# Designing a minibinder for an HTH LytTR-type domain

An exposed stretch of β-sheet asks several things of a binder at once. Its backbone offers hydrogen bonds that demand precise alignment, while its side chains mix oily surfaces with charges of both signs. The site considered here, on an HTH LytTR-type domain-containing protein from Larkinella, posed that problem for a 64-residue minibinder with three helices. All structures and binding outcomes below were computed, with no affinity measurements behind them.

Target sequence: MESTLVTHLSGWGNYTRIHYADGKEKVVCRTLKRALAKTPFSHFIRIHRKTAVNPFFVARIRWPANAQAGSARCIIKGSASPGGQSLTVSRRRIALVRRQFDQYHHVADGHS

Starting binder: PSEADYRKARRNIKFFIPELKKAIKEKGGEEAVSIDDPLREFLRRNGLLSEANFRLFKEVLRQQ

Modelled complex:
Amino acid sequence: MESTLVTHLSGWGNYTRIHYADGKEKVVCRTLKRALAKTPFSHFIRIHRKTAVNPFFVARIRWPANAQAGSARCIIKGSASPGGQSLTVSRRRIALVRRQFDQYHHVADGHS
Amino acid sequence: PSEADYRKARRNIKFFIPELKKAIKEKGGEEAVSIDDPLREFLRRNGLLSEANFRLFKEVLRQQ
């Protein structure tokens, strides 16, 4: 199983785009929900209706200061940008995403 | 890339997408299919192949 090189998945209608750390992309004829239902992507965290991330490739999450400040930003390692690729965490998923990430590695951020 | 570059890429990407979907269907739908190789071939056939255009079209495809 090769999910260790995959940074995130994006939904594309009835398809799922698979994004690799080296910038390559593949596509599979499977909805995002179905892709997440089993290995190798069952540990990915859905952050947006059309986006799920590999928690081992998340550099940090920038949480909003309060509910009115908007959505969170998920910063991905291995982006071409020095600050990392930024992905939206939908507002309605912020609480769940925070709980799911507590079991991984964002201790260094310490931010909420 | 200029706004004109993005408009051109958005126009052309519409012809690539059906080719990609056909390739996915021909693999039975269960195998992951490379986007990179078919996209480079599409750009080559249309006289558009460059690393800059490859990156631009991948960006535009992500927006679709």
């Amino acid at each position: 199983m090769e999910s260790t090189l995959v940074t995130h998945l994006s939904g594309w209608g009835n398809y799922t785009r698979i994004h690799y750390a080296d910038g390559k992309e593949k596509v599979v004829c499977r909805t995002l929900k179905r892709a997440l239902a089993k290995t190798p992507f069952s540990h990915f965290i859905r952050i947006h209706r059309k986006t799920a991330v590999n928690p081992f490739f998340v550099a940090r999450i920038r949480w909003p200061a309060n509910a009115q400040a908007g959505s969170a930003r998920c910063i991905i390692k291995g982006s071409a940008s020095p600050g990392g690729q930024s992905l939206t965490v939908s507002r309605r998923r912020i609480a769940l995403v925070r709980r799911q990430f507590d079991q991984y590695h964002h201790v260094a951020d310490g931010h909420s | 890339p200029s706004e004109a570059d993005y408009r051109k890429a958005r126009r052309n990407i519409k012809f690539f997408i059906p080719e990609l979907k056909k390739a996915i269907k021909e693999k039975g739908g269960e195998e992951a299919v490379s986007i990179d190789d078919p996209l480079r071939e599409f750009l080559r056939r249309n006289g558009l192949l460059s690393e800059a255009n490859f990156r631009l079209f991948k960006e535009v495809l992500r927006q679709q």

In the starting model, helix 1 lay against the target's Trp12, Tyr15 and Val27. The following loop and the start of helix 2 paired with a target strand, while helix 3 reached the target's Arg17 and Glu25.

Each mutant was made from, and compared with, the reference: the best design up to that point, initially the starting binder. Residues belong to the binder unless marked as the target's.

## Leucine in place of Lys21, isoleucine in place of Glu30, arginine in place of Ala32, alanine in place of Lys58

This mutant was predicted to weaken binding greatly, and no reliable pose emerged. Lys21 had rested on the target's Tyr15, Glu30 had formed a salt bridge with its Arg30, and Lys58 had hydrogen-bonded to its Gly23 backbone. The replacements lacked those charged groups, while arginine brought positive charge where Ala32 had touched the target's Lys26. Any of these could have contributed.

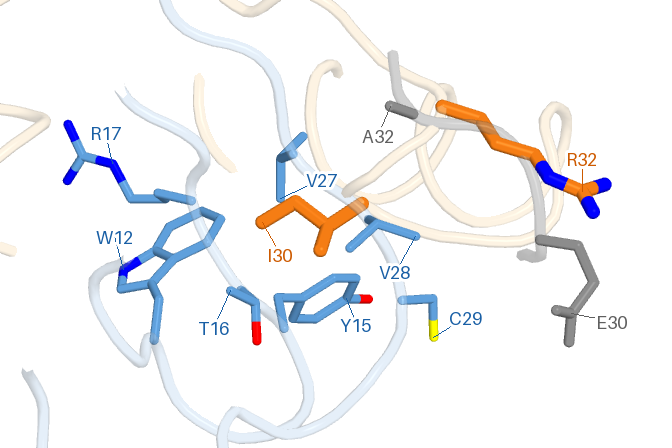
Ile30 and Arg32 laid onto the reference pose near the target's Val27, Val28 and Cys29, with old side chains gray, new ones orange and target residues blue. These views use one predicted model apiece and draw its polar contacts as dashes; the text follows the consensus of the predictions, so the two can differ.

## Aspartate in place of Glu30, valine in place of Pro38

Together these changes were predicted to strengthen binding, and the mutant became the reference. The shorter acid kept the loop's salt bridge to the target's Arg30, and position 38, in helix 2, made no lasting target contact before or after. Leu61 slipped off the target's Trp12 and Arg62 off its Arg17, so the contacts did not explain the gain.

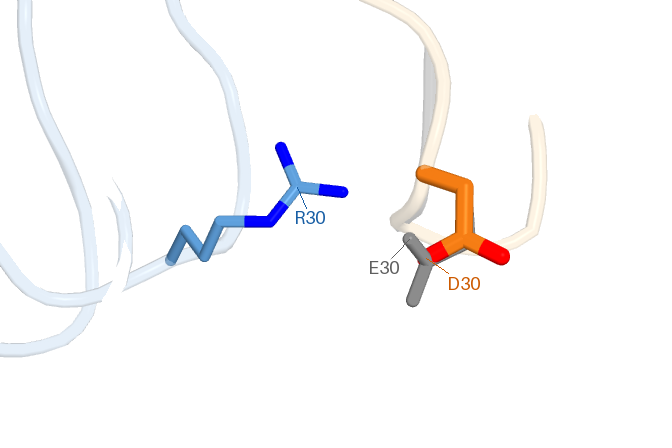
Aspartate in place of Glu30, beside the target's Arg30.

## Glutamate in place of Ser34, lysine in place of Ile35

Predicted binding weakened sharply, leaving no trustworthy pose. Ser34 had only grazed the target, but Ile35 had paired backbones with the target's Glu25 and nestled against that residue, Lys26 and Val27. Burying a charge in this snug position was a plausible cause, though it was not tested alone.

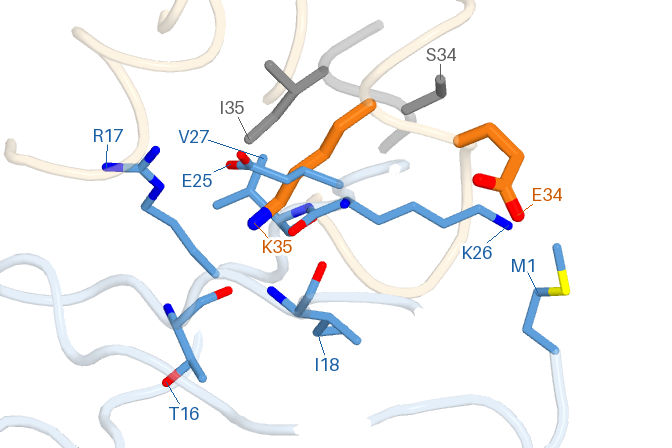
Glu34 and Lys35 laid onto the reference pose near the target's Glu25, Lys26 and Val27.

## Aspartate in place of Val33, lysine in place of Leu61

The pair was predicted to weaken binding severely, and the complex could not be modelled with confidence. Val33 had paired backbones with the target's Val27, and the Leu61 backbone had hydrogen-bonded to the target's Arg17. Aspartate suits strand geometry less well than valine, and lysine may have been repelled by that arginine.

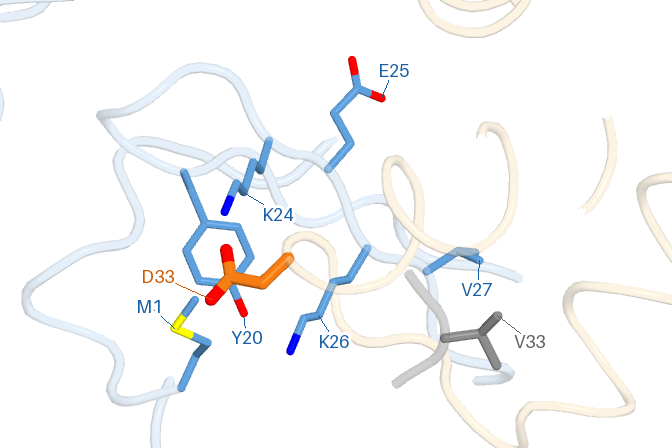
Asp33 laid onto the reference pose near the target's Glu25, Lys26 and Val27.

## Glutamate in place of Asp30, phenylalanine in place of Ala32, asparagine in place of both Asp36 and Leu61

A large weakening of binding was predicted, with no dependable pose. Glutamate had already bridged to the target's Arg30 in the starting binder, making it an unlikely cause. Phenylalanine may have crowded the target's Lys26, while the asparagines removed a charge beside the target's Lys24 and an oily side chain near its Arg17.

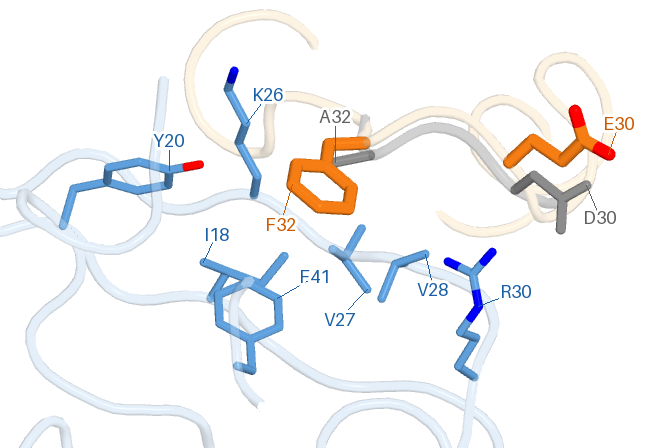
Phe32 and Glu30 with the target's Lys26, Val28 and Arg30.

## Phenylalanine in place of Ile24, lysine in place of Gln64

These changes were predicted to weaken binding markedly, and the binder found no convincing placement. Ile24, on helix 1, had fitted against the target's Tyr15 and Val27, whereas the terminal Gln64 had merely brushed the target's Trp12. A rigid ring too large for the space was the likelier explanation.

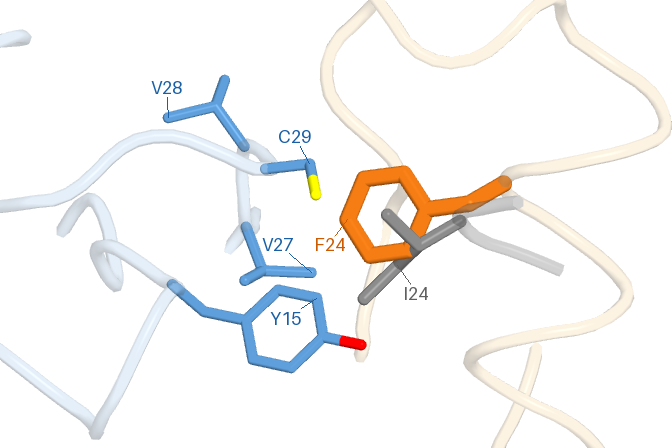
Phenylalanine in place of Ile24, near the target's Tyr15, Val27 and Cys29.

## Lysine in place of Pro18, serine in place of Leu49

Stronger binding was predicted, making this mutant the reference. Neither position touched the target consistently with either side chain, but Leu61 gained packing against the target's Arg17. The benefit may have been indirect: proline interrupts helical hydrogen bonding, so its removal could have steadied helix 1, and serine could have suited the loop at position 49.

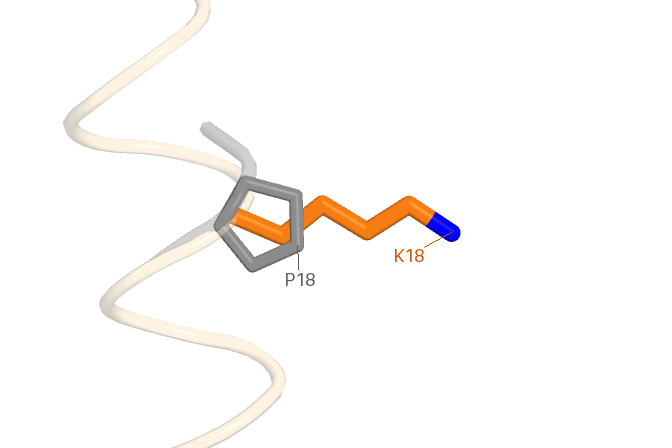
Lysine in place of Pro18, with no target residue close enough to draw.

## Phenylalanine in place of Ile17, asparagine in place of Asp36, leucine in place of Lys58, glutamate in place of Gln64

This combination was predicted to weaken binding substantially. Phe17 still met the target's Trp12, Asn36 preserved the aspartate's contacts, and Glu64 stayed peripheral. The clear loss was at position 58, where leucine could make neither the hydrogen bond to the target's Gly23 backbone nor the salt bridge to its Glu25. That loss probably contributed.

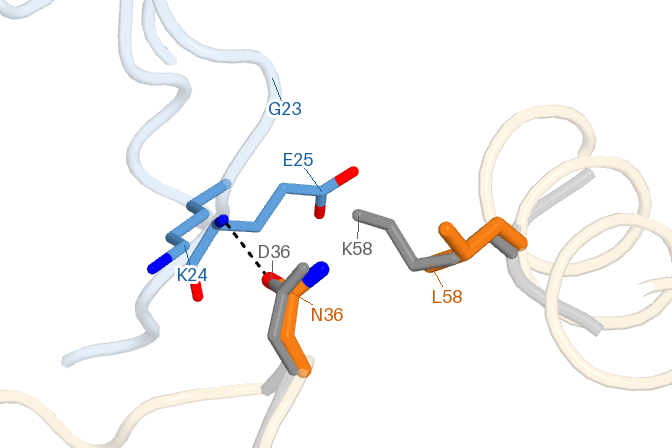
Asn36 and Leu58 near the target's Gly23, Lys24 and Glu25.

## Arginine in place of Asn12, leucine in place of Ala23, alanine in place of Ile24, lysine in place of Arg44

The mutant was predicted to strengthen binding and took over as the reference. Of these positions, only 24 steadily touched the target, and alanine there kept the target's Tyr15 but no longer reached its Val27. Nearby, Lys21 gained packing on the target's Trp12 and a hydrogen bond from its own backbone to the target's Tyr15, while Lys25 met the target's Cys29.

Helix 3 gave up some contacts, including the salt bridge from Arg62 to the target's Glu25. The smaller alanine may have let helix 1 settle closer, although its effect was not isolated.

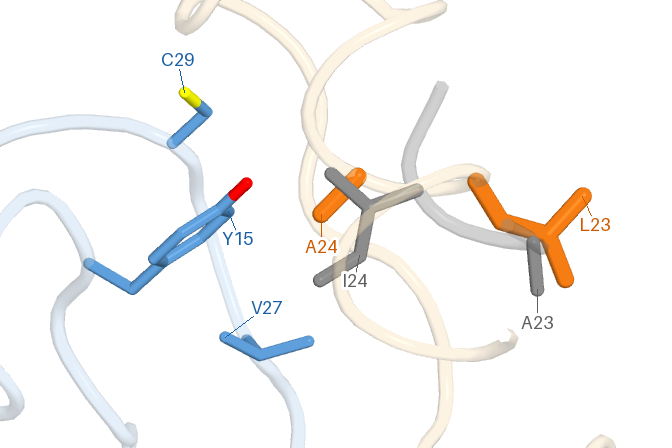
Ala24 and Leu23 near the target's Tyr15, Val27 and Cys29.

## Tyrosine in place of Lys21, glutamate in place of Asp36

Binding was predicted to weaken greatly. Tyrosine kept the lysine's contacts and added the target's Val27, while glutamate still touched the target's Lys24 and bonded to its Glu25 backbone. However, Lys58 lost its hydrogen bond and salt bridge, and Leu61 lost its bond to the target's Arg17. The larger side chains may have shifted the binder enough to pull helix 3 away.

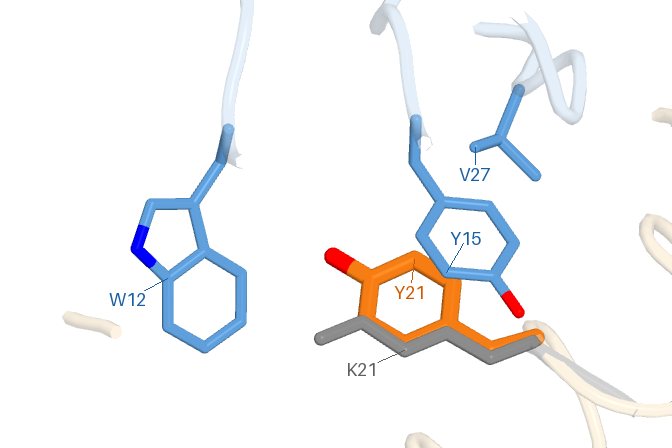
Tyrosine in place of Lys21, among the target's Trp12, Tyr15 and Val27.

## Tyrosine in place of Phe15, glutamate in place of Asp30

Predicted binding was essentially unchanged, so the reference stood. Position 15, in helix 1, remained off the interface, and the longer acid still paired with the target's Arg30.

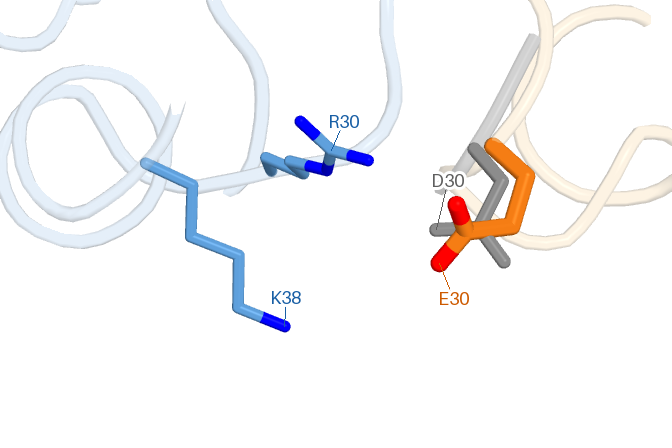
Glutamate in place of Asp30, with the target's Arg30 and Lys38.

## Methionine in place of Leu20, arginine in place of Lys58

The prediction here was for weaker binding. Methionine retained the target's Val27 but lost the leucine's contact with its Trp12. Arginine preserved the lysine's bonds, yet brought positive charge close to the target's Arg17. Poorer packing, repulsion or both could have been responsible.

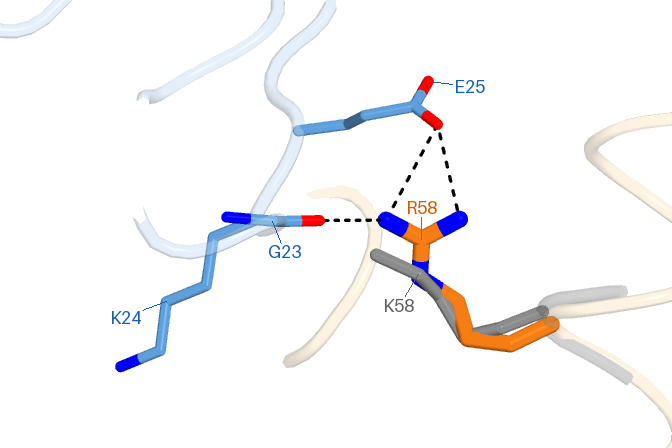
Arginine in place of Lys58, beside the target's Gly23, Lys24 and Glu25.

## Serine in place of Lys58, tryptophan in place of Arg62

These helix 3 changes were predicted to weaken binding. Serine lost the lysine's links to the target's Gly23 and Glu25, and Asp36 also lost its bond to the target's Glu25 backbone. Tryptophan found the target's His19, where arginine had made only glancing contacts nearby, but this apparently did not compensate.

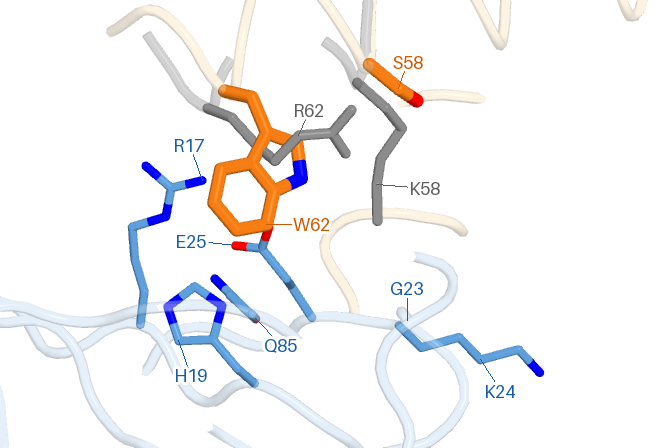
Trp62 and Ser58 near the target's Arg17, His19, Gly23 and Glu25.

## Arginine in place of both Val33 and Ile35

Far weaker binding was predicted, without a credible pose. The original residues had paired backbones with the target's Val27 and Glu25. Long, charged side chains near the target's Arg17 and Lys26 probably disturbed that pairing, consistent with the earlier mutants carrying charges at these positions.

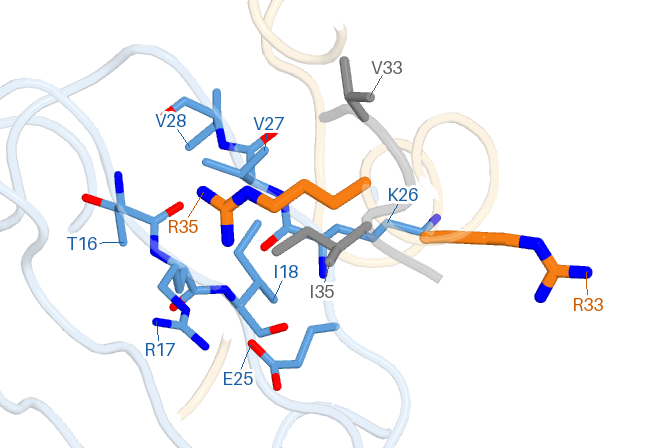
Arg33 and Arg35 laid onto the reference pose near the target's Arg17, Glu25, Lys26 and Val27.

## Arginine in place of Tyr6, glutamate in place of Asp30

This mutant left predicted binding about level, and the reference was retained. Position 6, early in helix 1, had no steady target partner with either residue. Glutamate again held the target's Arg30, suggesting that charge mattered more than length at position 30.

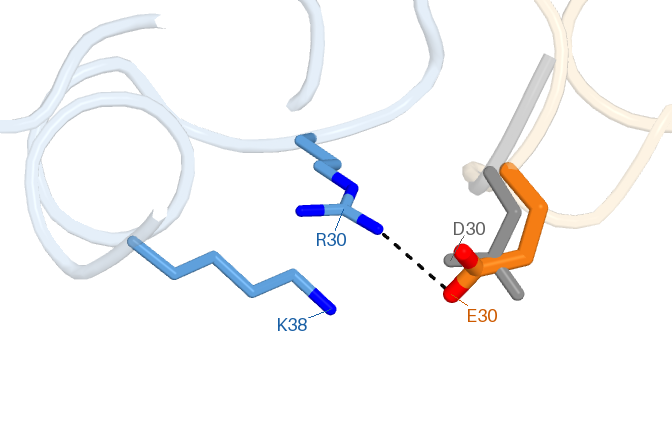
Glu30 in place of aspartate, near the target's Arg30 and Lys38.

## Histidine in place of Lys21, valine in place of Lys25

No appreciable change in binding was predicted, and neither change was kept. Histidine still lay against the target's Trp12 and Tyr15, though the backbone's hydrogen bond to the latter disappeared. Valine exchanged contact with the target's Cys29 for its Tyr15. This part of helix 1 seemed to allow more than one packing arrangement.

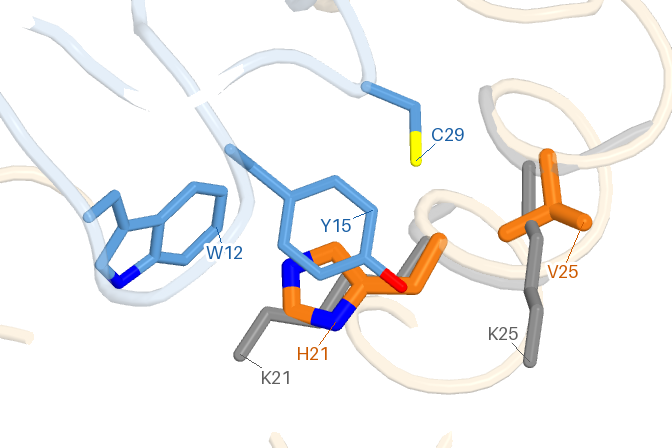
His21 and Val25 with the target's Trp12, Tyr15 and Cys29.

## What the predictions favored

The best design carried Arg12, Lys18, Leu23, Ala24, Asp30, Val38, Lys44 and Ser49. It had a confidently modelled interface and was predicted to bind far more strongly than the starting binder.

Final binder: PSEADYRKARRRIKFFIKELKKLAKEKGGDEAVSIDDVLREFLKRNGLSSEANFRLFKEVLRQQ

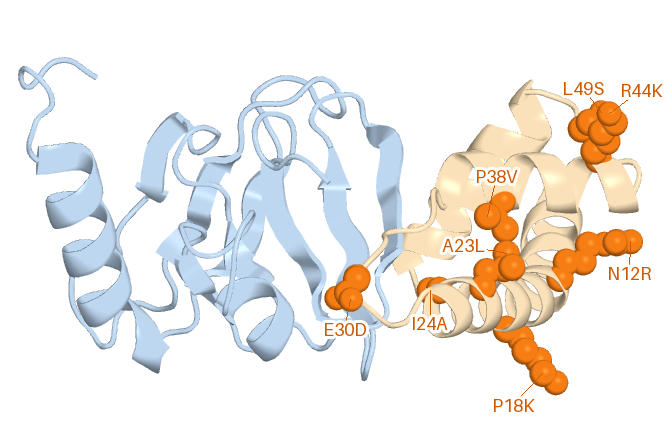
The whole final complex, with the target pale blue, the binder pale orange and the side chains that differ from the start as orange spheres.

Because changes came in groups, preferences at single positions remained inferences. The predictions favored branched, uncharged residues at 33 and 35, paired with the target's strand at Val27 and Glu25. On helix 1, they favored Ile17 and Leu20 against the target's Trp12, lysine or histidine at 21, and a small residue at 24 facing the target's Tyr15.

Around that core, the favored pattern was either acid at 30 for the target's Arg30, alanine at 32, aspartate at 36, lysine at 58 for the target's Gly23 and Glu25, and leucine at 61 beside its Arg17. The features to avoid, by these predictions, were charge at 33 or 35, bulk at 24 or 32, polar replacements for Leu61, and loss of the lysine at 58.